# Helix-surface mutations in a minibinder against Holliday junction resolvase

The target is Holliday junction resolvase.

Target sequence: MSSRKGYRSELEAVHEYEKRGWTVYKPQKTSKFGTQDIFGMFDLIALSPDGSEIHFVQVKSNSTHGFLKKLKDWREKHKVKKVEWRLMVRLDARKHETKWRIYR

Starting minibinder sequence: SEEERELKRKRMRVIKALIKMAKIVLKRTKDPDIRRKLLELIKDLVRLYRAVKRGKLPSVEAFVEALGELMERLLDIVAEDQRRRRRRRRR

Predicted starting complex, target first:
């Protein structure tokens, strides 16, 4: 799997949020100086249109790639009202009816 | 140390991300009360950014708590703006 598939999955996650009216911030990446993940862990922030919640989202393709333990440890240490720390895994549409598996 | 500089950068980037989100919300509203609250929030976010840049870092726990309070303020402002928009459109 190339890094371009991971980037497409991130953009599809952005689209998923935006078509539901969420405000999304995704840091731009440059190859030489690299844009760091948010908190060193997340690819994007999404703000709900009704002001009920903010999501910090890591996006992966096909599997969790071992991120679940890191996410669990993070959530235990950083409980914030109305904030969800989530992992979204993009699934192969030819093999699965659901496009996303979401861990929160 | 290098670890301290990296932590500082991570904190600055998160604060900057929230400032950018608040500015997007600000561009989408004309309600003067909502705009004033957003500008006050942005001012507080910028103050936090500058404190972190100058190396006046609270503990990780204090930083996350401060950031959490500012995020809750943003959400409350957005929720109020949404309620006011719905009432104006139902007339």
């Amino acid at each position: 799997m190339s890094s371009r598939k991971g980037y497409r999955s991130e953009l599809e996650a952005v689209h998923e949020y935006e078509k539901r009216g969420w405000t999304v911030y995704k840091p731009q990446k440059t190859s030489k100086f690299g844009t760091q993940d948010i908190f060193g862990m997340f690819d994007l922030i999404a703000l709900s249109p009704d002001g009920s919640e903010i999501h910090f989202v890591q996006v992966k393709s096909n599997s969790t790639h071992g991120f679940l333990k890191k996410l669990k440890d993070w959530r235990e240490k950083h409980k914030v009202k109305k904030v969800e720390w989530r992992l979204m895994v993009r699934l192969d549409a030819r093999k699965h009816e659901t496009k996303w598996r979401i861990y929160r | 140390s290098e670890e301290e500089r990296e932590l500082k950068r991570k904190r600055m980037r998160v604060i900057k991300a929230l400032i950018k989100m608040a500015k997007i919300v600000l561009k989408r509203t004309k309600d003067p009360d909502i705009r004033r609250k957003l500008l006050e929030l942005i001012k507080d976010l910028v103050r936090l950014y500058r404190a972190v840049k100058r190396g006046k870092l609270p503990s990780v726990e204090a930083f996350v708590e401060a950031l959490g309070e500012l995020m809750e303020r943003l959400l409350d402002i957005v929720a109020e703006d949404q309620r006011r928009r719905r009432r104006r459109r139902r007339r």

All structures and outcomes here are computed: each effect is read from how a structure prediction model scores the interface, and no experiment has confirmed any of them.

## The middle of helix 3 and the target's 47–54 stretch

Round 1 tests L75->F on the starting design, and the mutant is expected to be a much weaker binder. L75, on the binder's helix 3, lies against the target's L47, G51, E53, I54 and K82, a mostly greasy patch with charged residues at its rim. The model cannot place F75 with confidence. The larger, flat ring may simply not fit the space that leucine fills. The starting design remains the current lead.

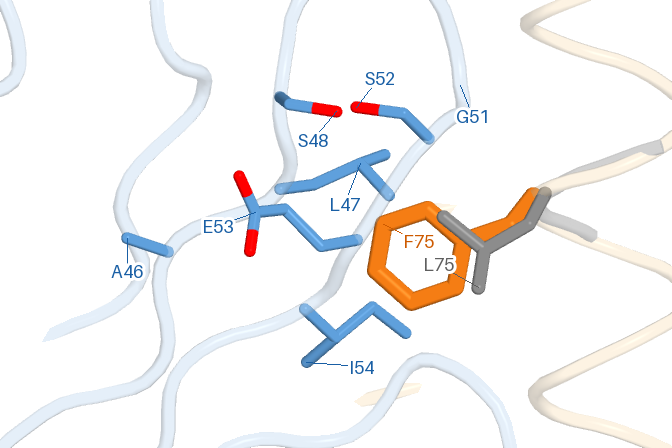
Close-up of L75->F laid onto the earlier design's pose, with the old side chain in gray, the new one in orange and target residues including L47, G51, E53 and I54 in blue. The close-ups each come from a single predicted structure, whose polar contacts are dashed; some don't hold up in repeat predictions, and the text doesn't count them.

Round 2 combines A17->P on helix 1 with L75->S on helix 3, and predicted binding is reduced. P17 still touches the target's Y25, as A17 does. S75 gives up leucine's broad contact and instead forms a side-chain hydrogen bond to the backbone of G51, while the binder's Q82 gains a hydrogen bond to the backbone of P49 and a contact with D50. These polar gains do not make up the difference. Serine offers little greasy surface and proline tends to disturb helices, but the pair does not show which matters more. The lead is unchanged.

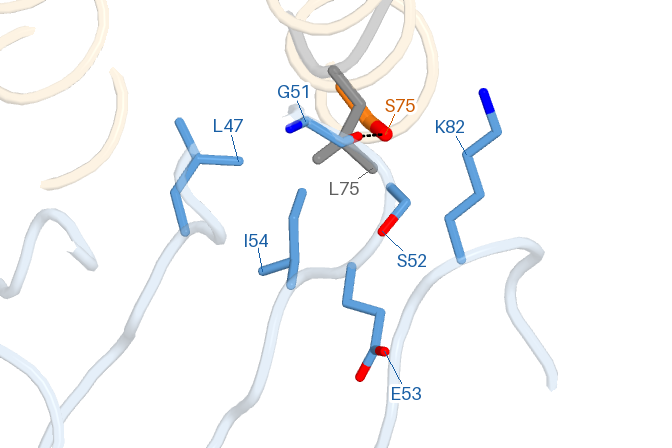
Close-up of L75->S near the target's L47, G51, S52, E53, I54 and K82.

Round 3 places M71->W on helix 3, and the change is predicted to destabilize the complex. M71 sits one helical turn before L75 and touches the target's I54, F56 and V83, all nonpolar. W71 is nonpolar too, yet it has no reliable position in the model. Its bulk is the likelier problem, since its greasiness matches the site. The starting design stays in the lead.

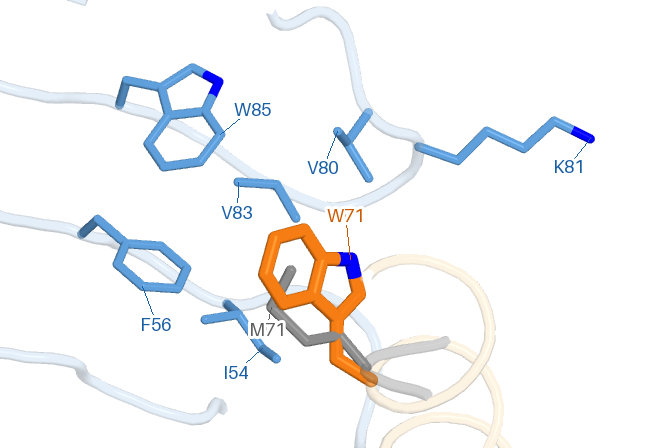
Close-up of M71->W near the target's I54, F56, V80, K81, V83 and W85.

## Around Y25, F39 and K81

Round 4 pairs A17->L on helix 1 with L67->F on helix 3, and the double mutant underperforms badly in silico. In the lead, small A17 rests on the target's Y25 and L67 rests on F39. Neither replacement is placed with confidence. Both are larger than the residues they replace, so crowding is a plausible cause, though the two effects cannot be separated. The lead does not change.

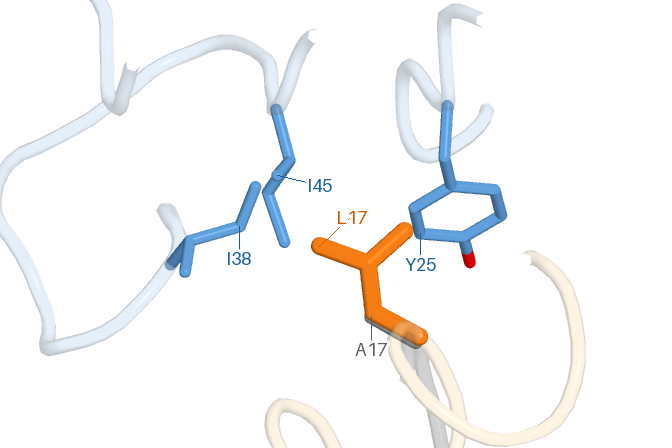
Close-up of A17->L laid onto the earlier design's pose, near the target's Y25, I38 and I45.

Round 5 joins K10->H and R28->S, both on helix 1, and the result is expected to be a weaker binder. K10 makes only slight contact with the target's F39 and G40, whereas R28 forms a hydrogen bond to T23. Neither new side chain has a dependable pose. Serine is much shorter than arginine and carries no charge, so the loss of the bond to T23 may contribute, but H10 cannot be ruled out. The starting design is still the lead.

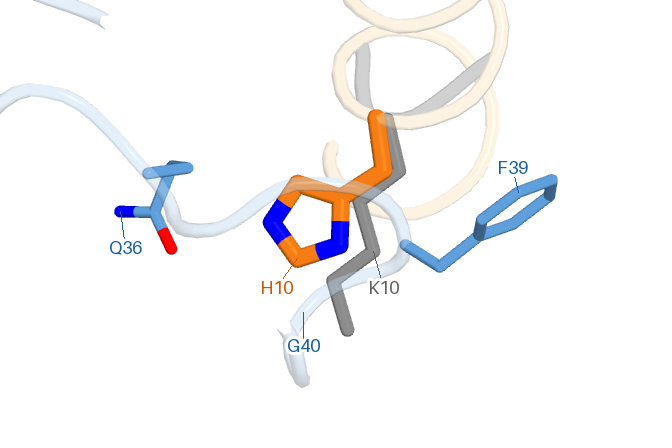
Close-up of K10->H laid onto the earlier design's pose, near the target's Q36, F39 and G40.

Round 6 brings together E72->Q and L75->N on helix 3, and predicted binding is greatly reduced. E72 touches the target's K81, its opposite in charge, and L75 covers the patch described in round 1. Both new side chains are left without a confident position. N75 puts a polar group where leucine had greasy contact, which may be costly; the share due to Q72 is unknown. The lead is kept.

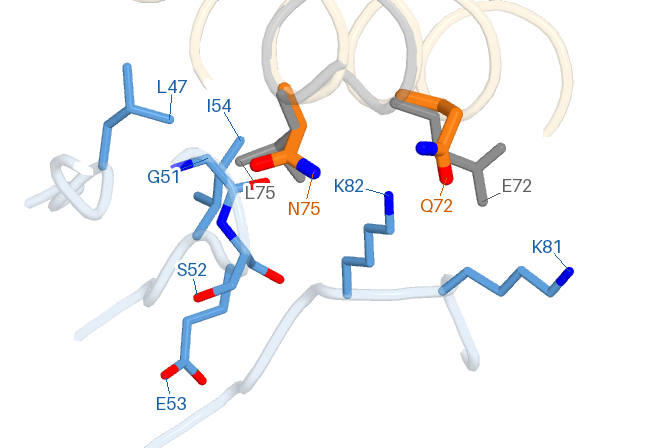
Close-up of E72->Q and L75->N laid onto the earlier design's pose, near the target's L47, G51, S52, E53, I54, K81 and K82.

## Position 21, position 68 and the far end of helix 3

Round 7 couples M21->L on helix 1 with G68->E on helix 3, and the pair outperforms the starting design in silico. M21 touches the target's T23, Y25, I45 and L47; L21 keeps all of these except Y25. G68 has almost no contact with V80, while E68 lies firmly against it. Contacts from V64 to H78 and from E72 to K81 disappear. Leucine remains a good greasy match for I45 and L47, and glutamate supplies a side chain where glycine has none, but the gain belongs to the pair. This double mutant becomes the current lead.

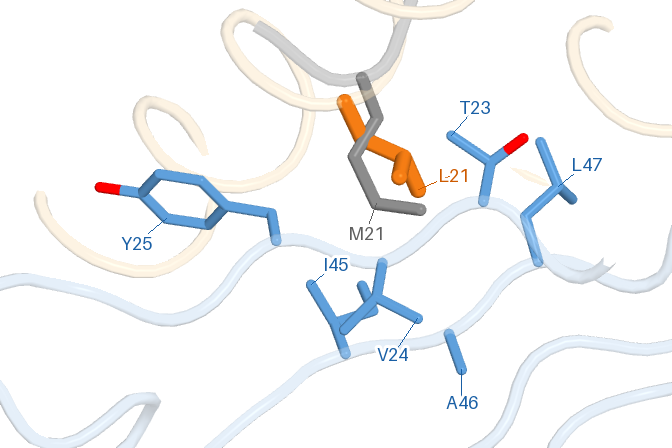
Close-up of M21->L near the target's T23, V24, Y25, I45, A46 and L47.

Round 8 makes a single change, V78->T, near the end of helix 3, and the mutation is predicted to stabilize the complex. V78 and T78 touch the same target residues, L47 and G51. Elsewhere, L7 and K10 gain contact with W74, and K10 also reaches M41, while V14 loses F39 and both L74 and L75 lose L47. Threonine is close to valine in size but more polar, which may suit this site beside a loop; the contacts themselves do not settle the matter. The V78->T design takes over as the current lead.

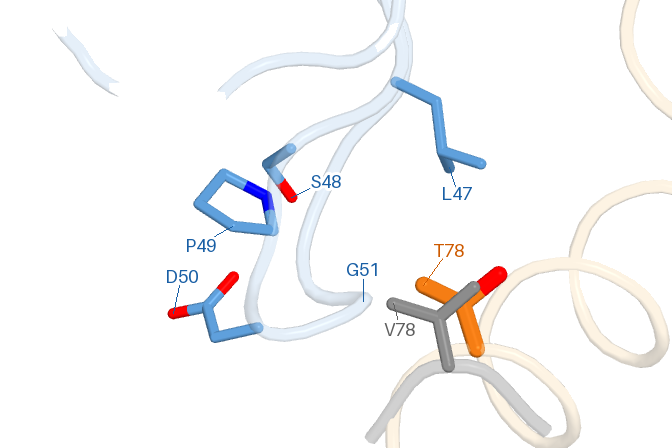
Close-up of V78->T near the target's L47, S48, P49, D50 and G51.

Round 9 combines I24->L on helix 1 with Q82->K on helix 3, and predicted binding is essentially unchanged. L24 keeps I24's contacts with the target's T23 and Y25, and K82 keeps Q82's contact with D50. V14 regains F39, V25 touches T23 and R28 bonds to T23, but the contacts of L7 and K10 with W74, and of K10 with M41, are lost. Similar size and greasiness at position 24 fit this neutral result. The lead stays as it was.

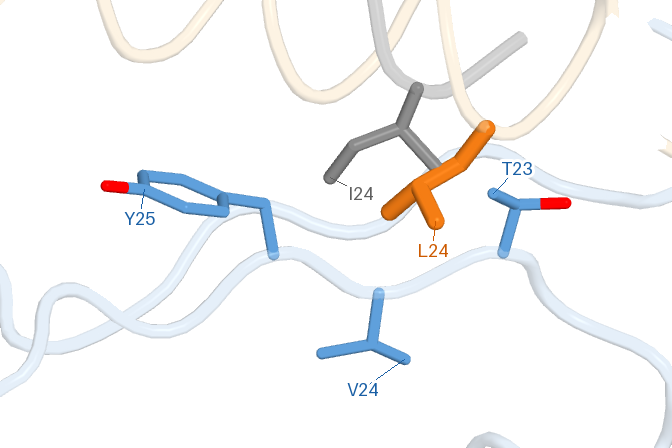
Close-up of I24->L near the target's T23, V24 and Y25.

## Helix 2 and the last turns of helix 3

Round 10 changes V46->I on helix 2, and the mutant performs on a par with the current lead in silico. Neither side chain has a lasting contact with the target. The only noted shift is at R13, which loses its contact with F39. A small change in size away from the interface would be expected to matter little. The mutation is not carried forward.

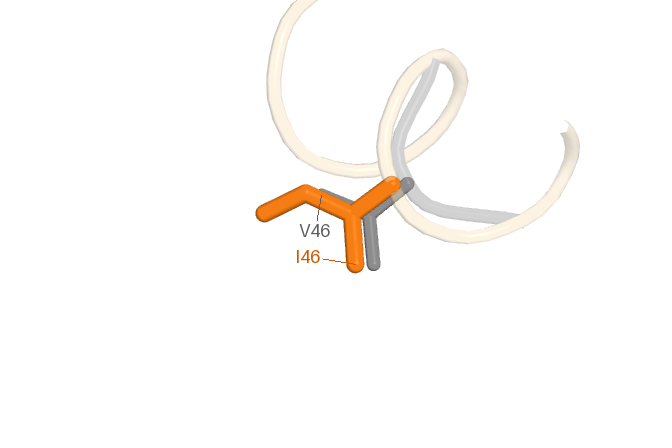
Close-up of V46->I, with no target residue close enough to be drawn.

Round 11 takes Q82->K alone, and it is expected to be a weaker binder. K82 still touches the target's D50, and its positive charge should suit that negative residue. Yet L7 and R11 lose W74, and E68 loses its side-chain hydrogen bond to the backbone of K81, while L21 gains Y25 and L74 gains L47. The local contact does not explain the drop, which may reflect the distant losses. In round 9 the same mutation came with I24->L at no net cost, so its effect seems to depend on context. The lead holds.

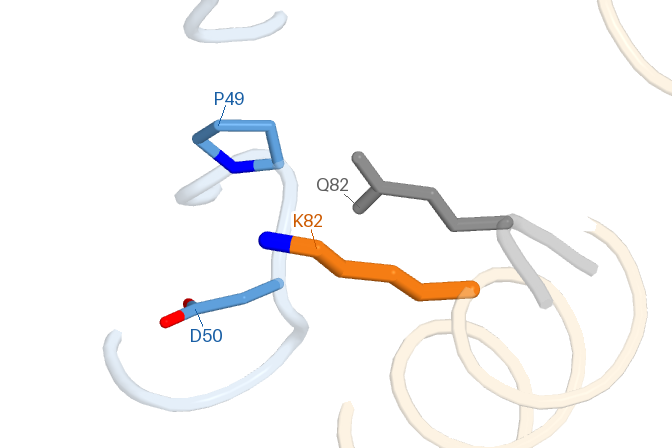
Close-up of Q82->K near the target's P49 and D50.

Round 12 returns to position 75 with L75->I, and predicted binding falls sharply. In this lead, L75 touches the target's G51, S52, E53, I54 and K82. I75 has the same atoms as leucine but branches closer to the backbone, and the model gives it no confident pose. Since greasiness barely changes, side-chain shape is the probable cause. The lead is retained.

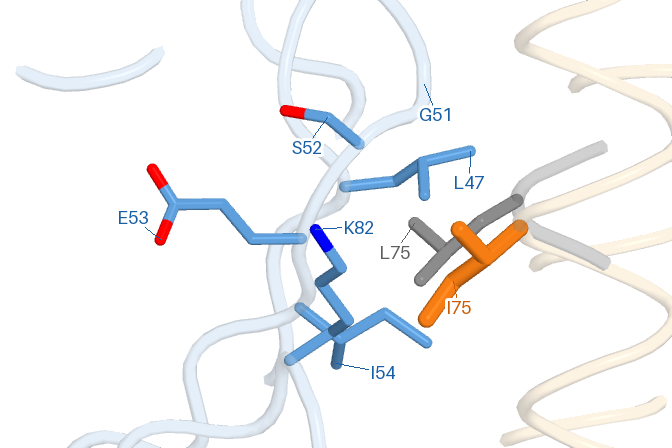
Close-up of L75->I near the target's L47, G51, S52, E53, I54 and K82.

Round 13 shortens the neighboring residue, L74->V, and the variant underperforms the lead in silico. L74 only grazes the target's L47 and I54, whereas V74 settles more firmly on L47. The result therefore runs against the local contact. L7 and R11 also lose W74, and E68 loses its bond to the backbone of K81, which may account for part of the decline. The lead does not move.

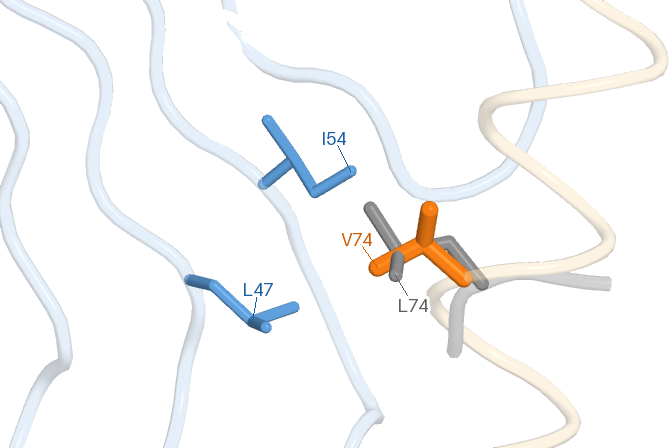
Close-up of L74->V near the target's L47 and I54.

## Helix 1 and its partners across the interface

Round 14 sets L21->T beside R28->S on helix 1, and the double mutant is predicted to destabilize the complex strongly. L21 covers the target's T23, I45 and L47; R28 makes only slight contact with T23 in this lead. Neither replacement is confidently placed. Threonine is smaller and more polar than leucine, a poor match for I45 and L47, though S28 may add to the loss. The lead is unchanged.

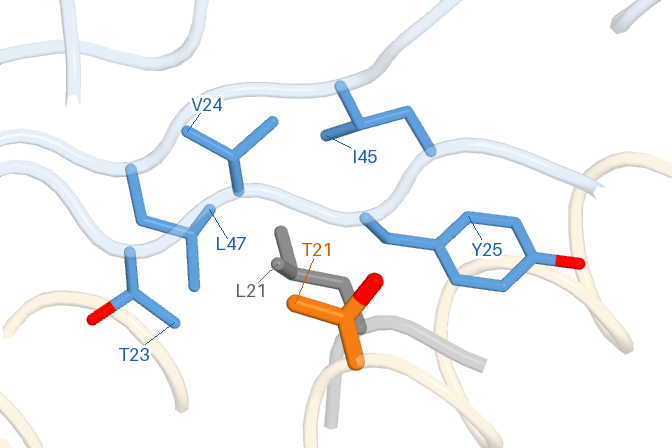
Close-up of L21->T near the target's T23, V24, Y25, I45 and L47.

Round 15 unites V14->T on helix 1 with E72->Q on helix 3, and the pair is expected to be a stronger binder. V14 touches the target's F56, W74 and W85. T14 instead meets I38 and F39, and its side chain forms a hydrogen bond to the backbone of F39. E72 only brushes K81, while Q72 forms a side-chain hydrogen bond to the backbone of K81. R13 also gains Q36, L21 gains Y25 and R28 bonds to T23, as L7 and K10 lose W74 and K10 loses M41. Two polar side chains that find backbone partners offer a reasonable explanation, without dividing the credit. This design becomes the current lead.

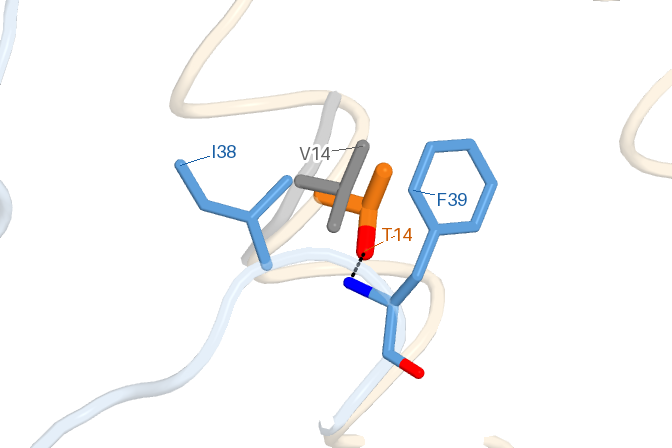
Close-up of V14->T, with the old binder laid onto the new pose, near the target's I38 and F39.

Round 16 tries R11->Q on helix 1 together with M71->L on helix 3, and predicted binding is unchanged. Position 11 has no lasting target contact before or after. M71 touches I54, F56 and V83, but L71 keeps only F56. K10 gains G40 and L21 loses L47. Leucine is nonpolar and far less bulky than tryptophan, which may be why it is tolerated here. The lead remains in place.

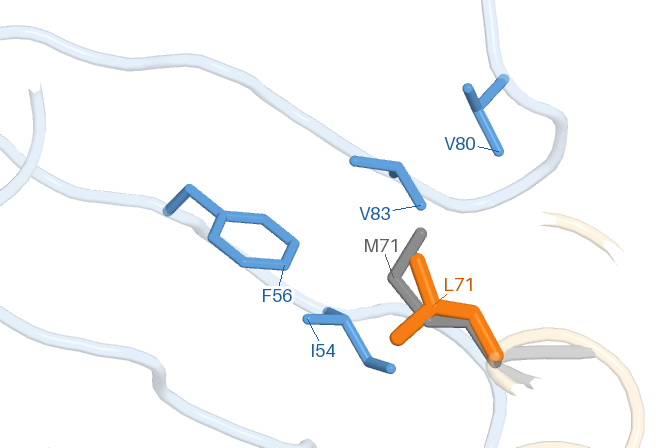
Close-up of M71->L near the target's I54, F56, V80 and V83.

Round 17 matches R13->N on helix 1 with V60->M on helix 3, and the outcome is level with the lead. R13 touches the target's Q36; N13 makes only faint contact with T35, Q36 and D37. V60 touches W74, and the longer M60 reaches F39 as well. A weaker contact at one site and a wider one at the other may offset each other. Neither mutation is kept.

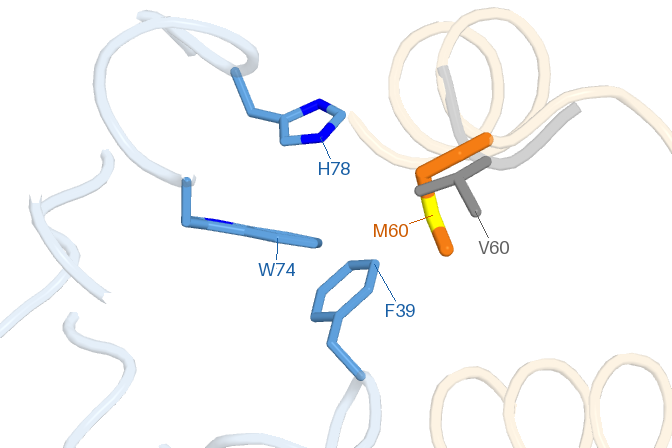
Close-up of V60->M near the target's F39, W74 and H78.

Round 18 repeats R13->N, now with R28->K on the same helix, and the model again sees no real difference in binding. N13 forms a side-chain hydrogen bond to the backbone of T35, replacing R13's contact with Q36. K28 preserves the hydrogen bond to T23, as might be expected of another long, positively charged side chain. K10 gains G40, while V60 loses W74 and F63 and V64 lose F39. The lead stands.

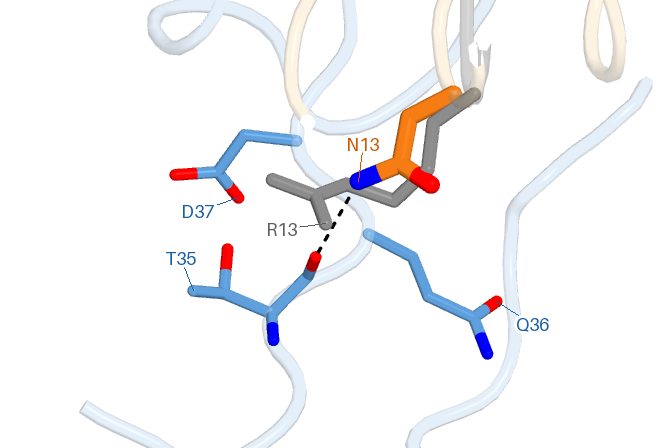
Close-up of R13->N near the target's T35, Q36 and D37.

## The assembled interface

The overall best is the design from round 15, which carries M21->L, G68->E, V78->T, V14->T and E72->Q. It is expected to be a much stronger binder than the starting design, and its interface is modelled with confidence.

Final minibinder sequence: SEEERELKRKRMRTIKALIKLAKIVLKRTKDPDIRRKLLELIKDLVRLYRAVKRGKLPSVEAFVEALEELMQRLLDITAEDQRRRRRRRRR

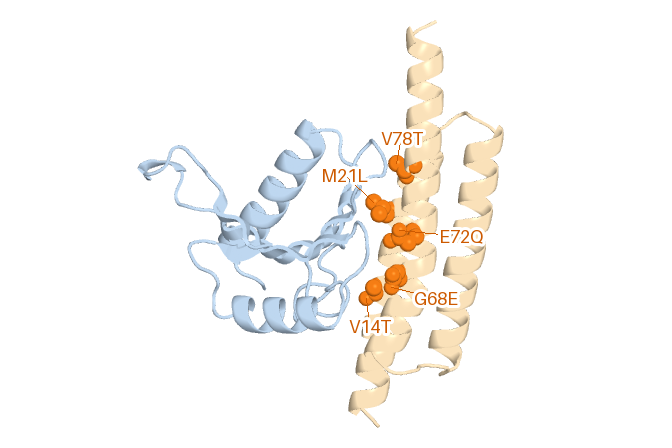
The whole final complex, with the target in pale blue, the binder in pale orange and the side chains that differ from the start shown as orange spheres.

## What this target wants from a binder

The predictions favor two binder helices, 1 and 3, that set nonpolar side chains against the target's strands and reserve polar ones for its loops and edges. Position 75 gives the clearest lesson. It wants leucine: phenylalanine and isoleucine each fail badly on their own, and serine and asparagine appear only in weaker pairs. Greasiness alone is not enough there; shape appears to count.

Position 71 calls for a flexible or modest nonpolar side chain facing I54, F56 and V83. Methionine serves, leucine is tolerated alongside R11->Q, and tryptophan is best avoided. Position 21 favors leucine against I45 and L47, with threonine a probable poor choice, although it was tested only with R28->S. Leucine also looks preferable to valine at position 74, for reasons the local contacts leave open.

Alanine at 17 and leucine at 67 are the safer choices beside Y25 and F39, since their replacements occur only in weaker pairs. At position 28, a long, basic side chain can bond to T23: lysine is tolerated in place of arginine, while serine appears in two weaker pairs.

At the edges, the predictions favor threonine at 78, and they support glutamate at 68, threonine at 14 and glutamine at 72 as parts of successful pairs. Glutamine at 72 also appears in a much weaker pair with L75->N, so it cannot rescue a damaged position 75. Glutamine at 82 is preferable to lysine when changed alone, despite the nearby D50. The broader caution is to avoid oversized or polar replacements in the nonpolar center, and not to assume that a matching charge or a retained contact will improve predicted binding.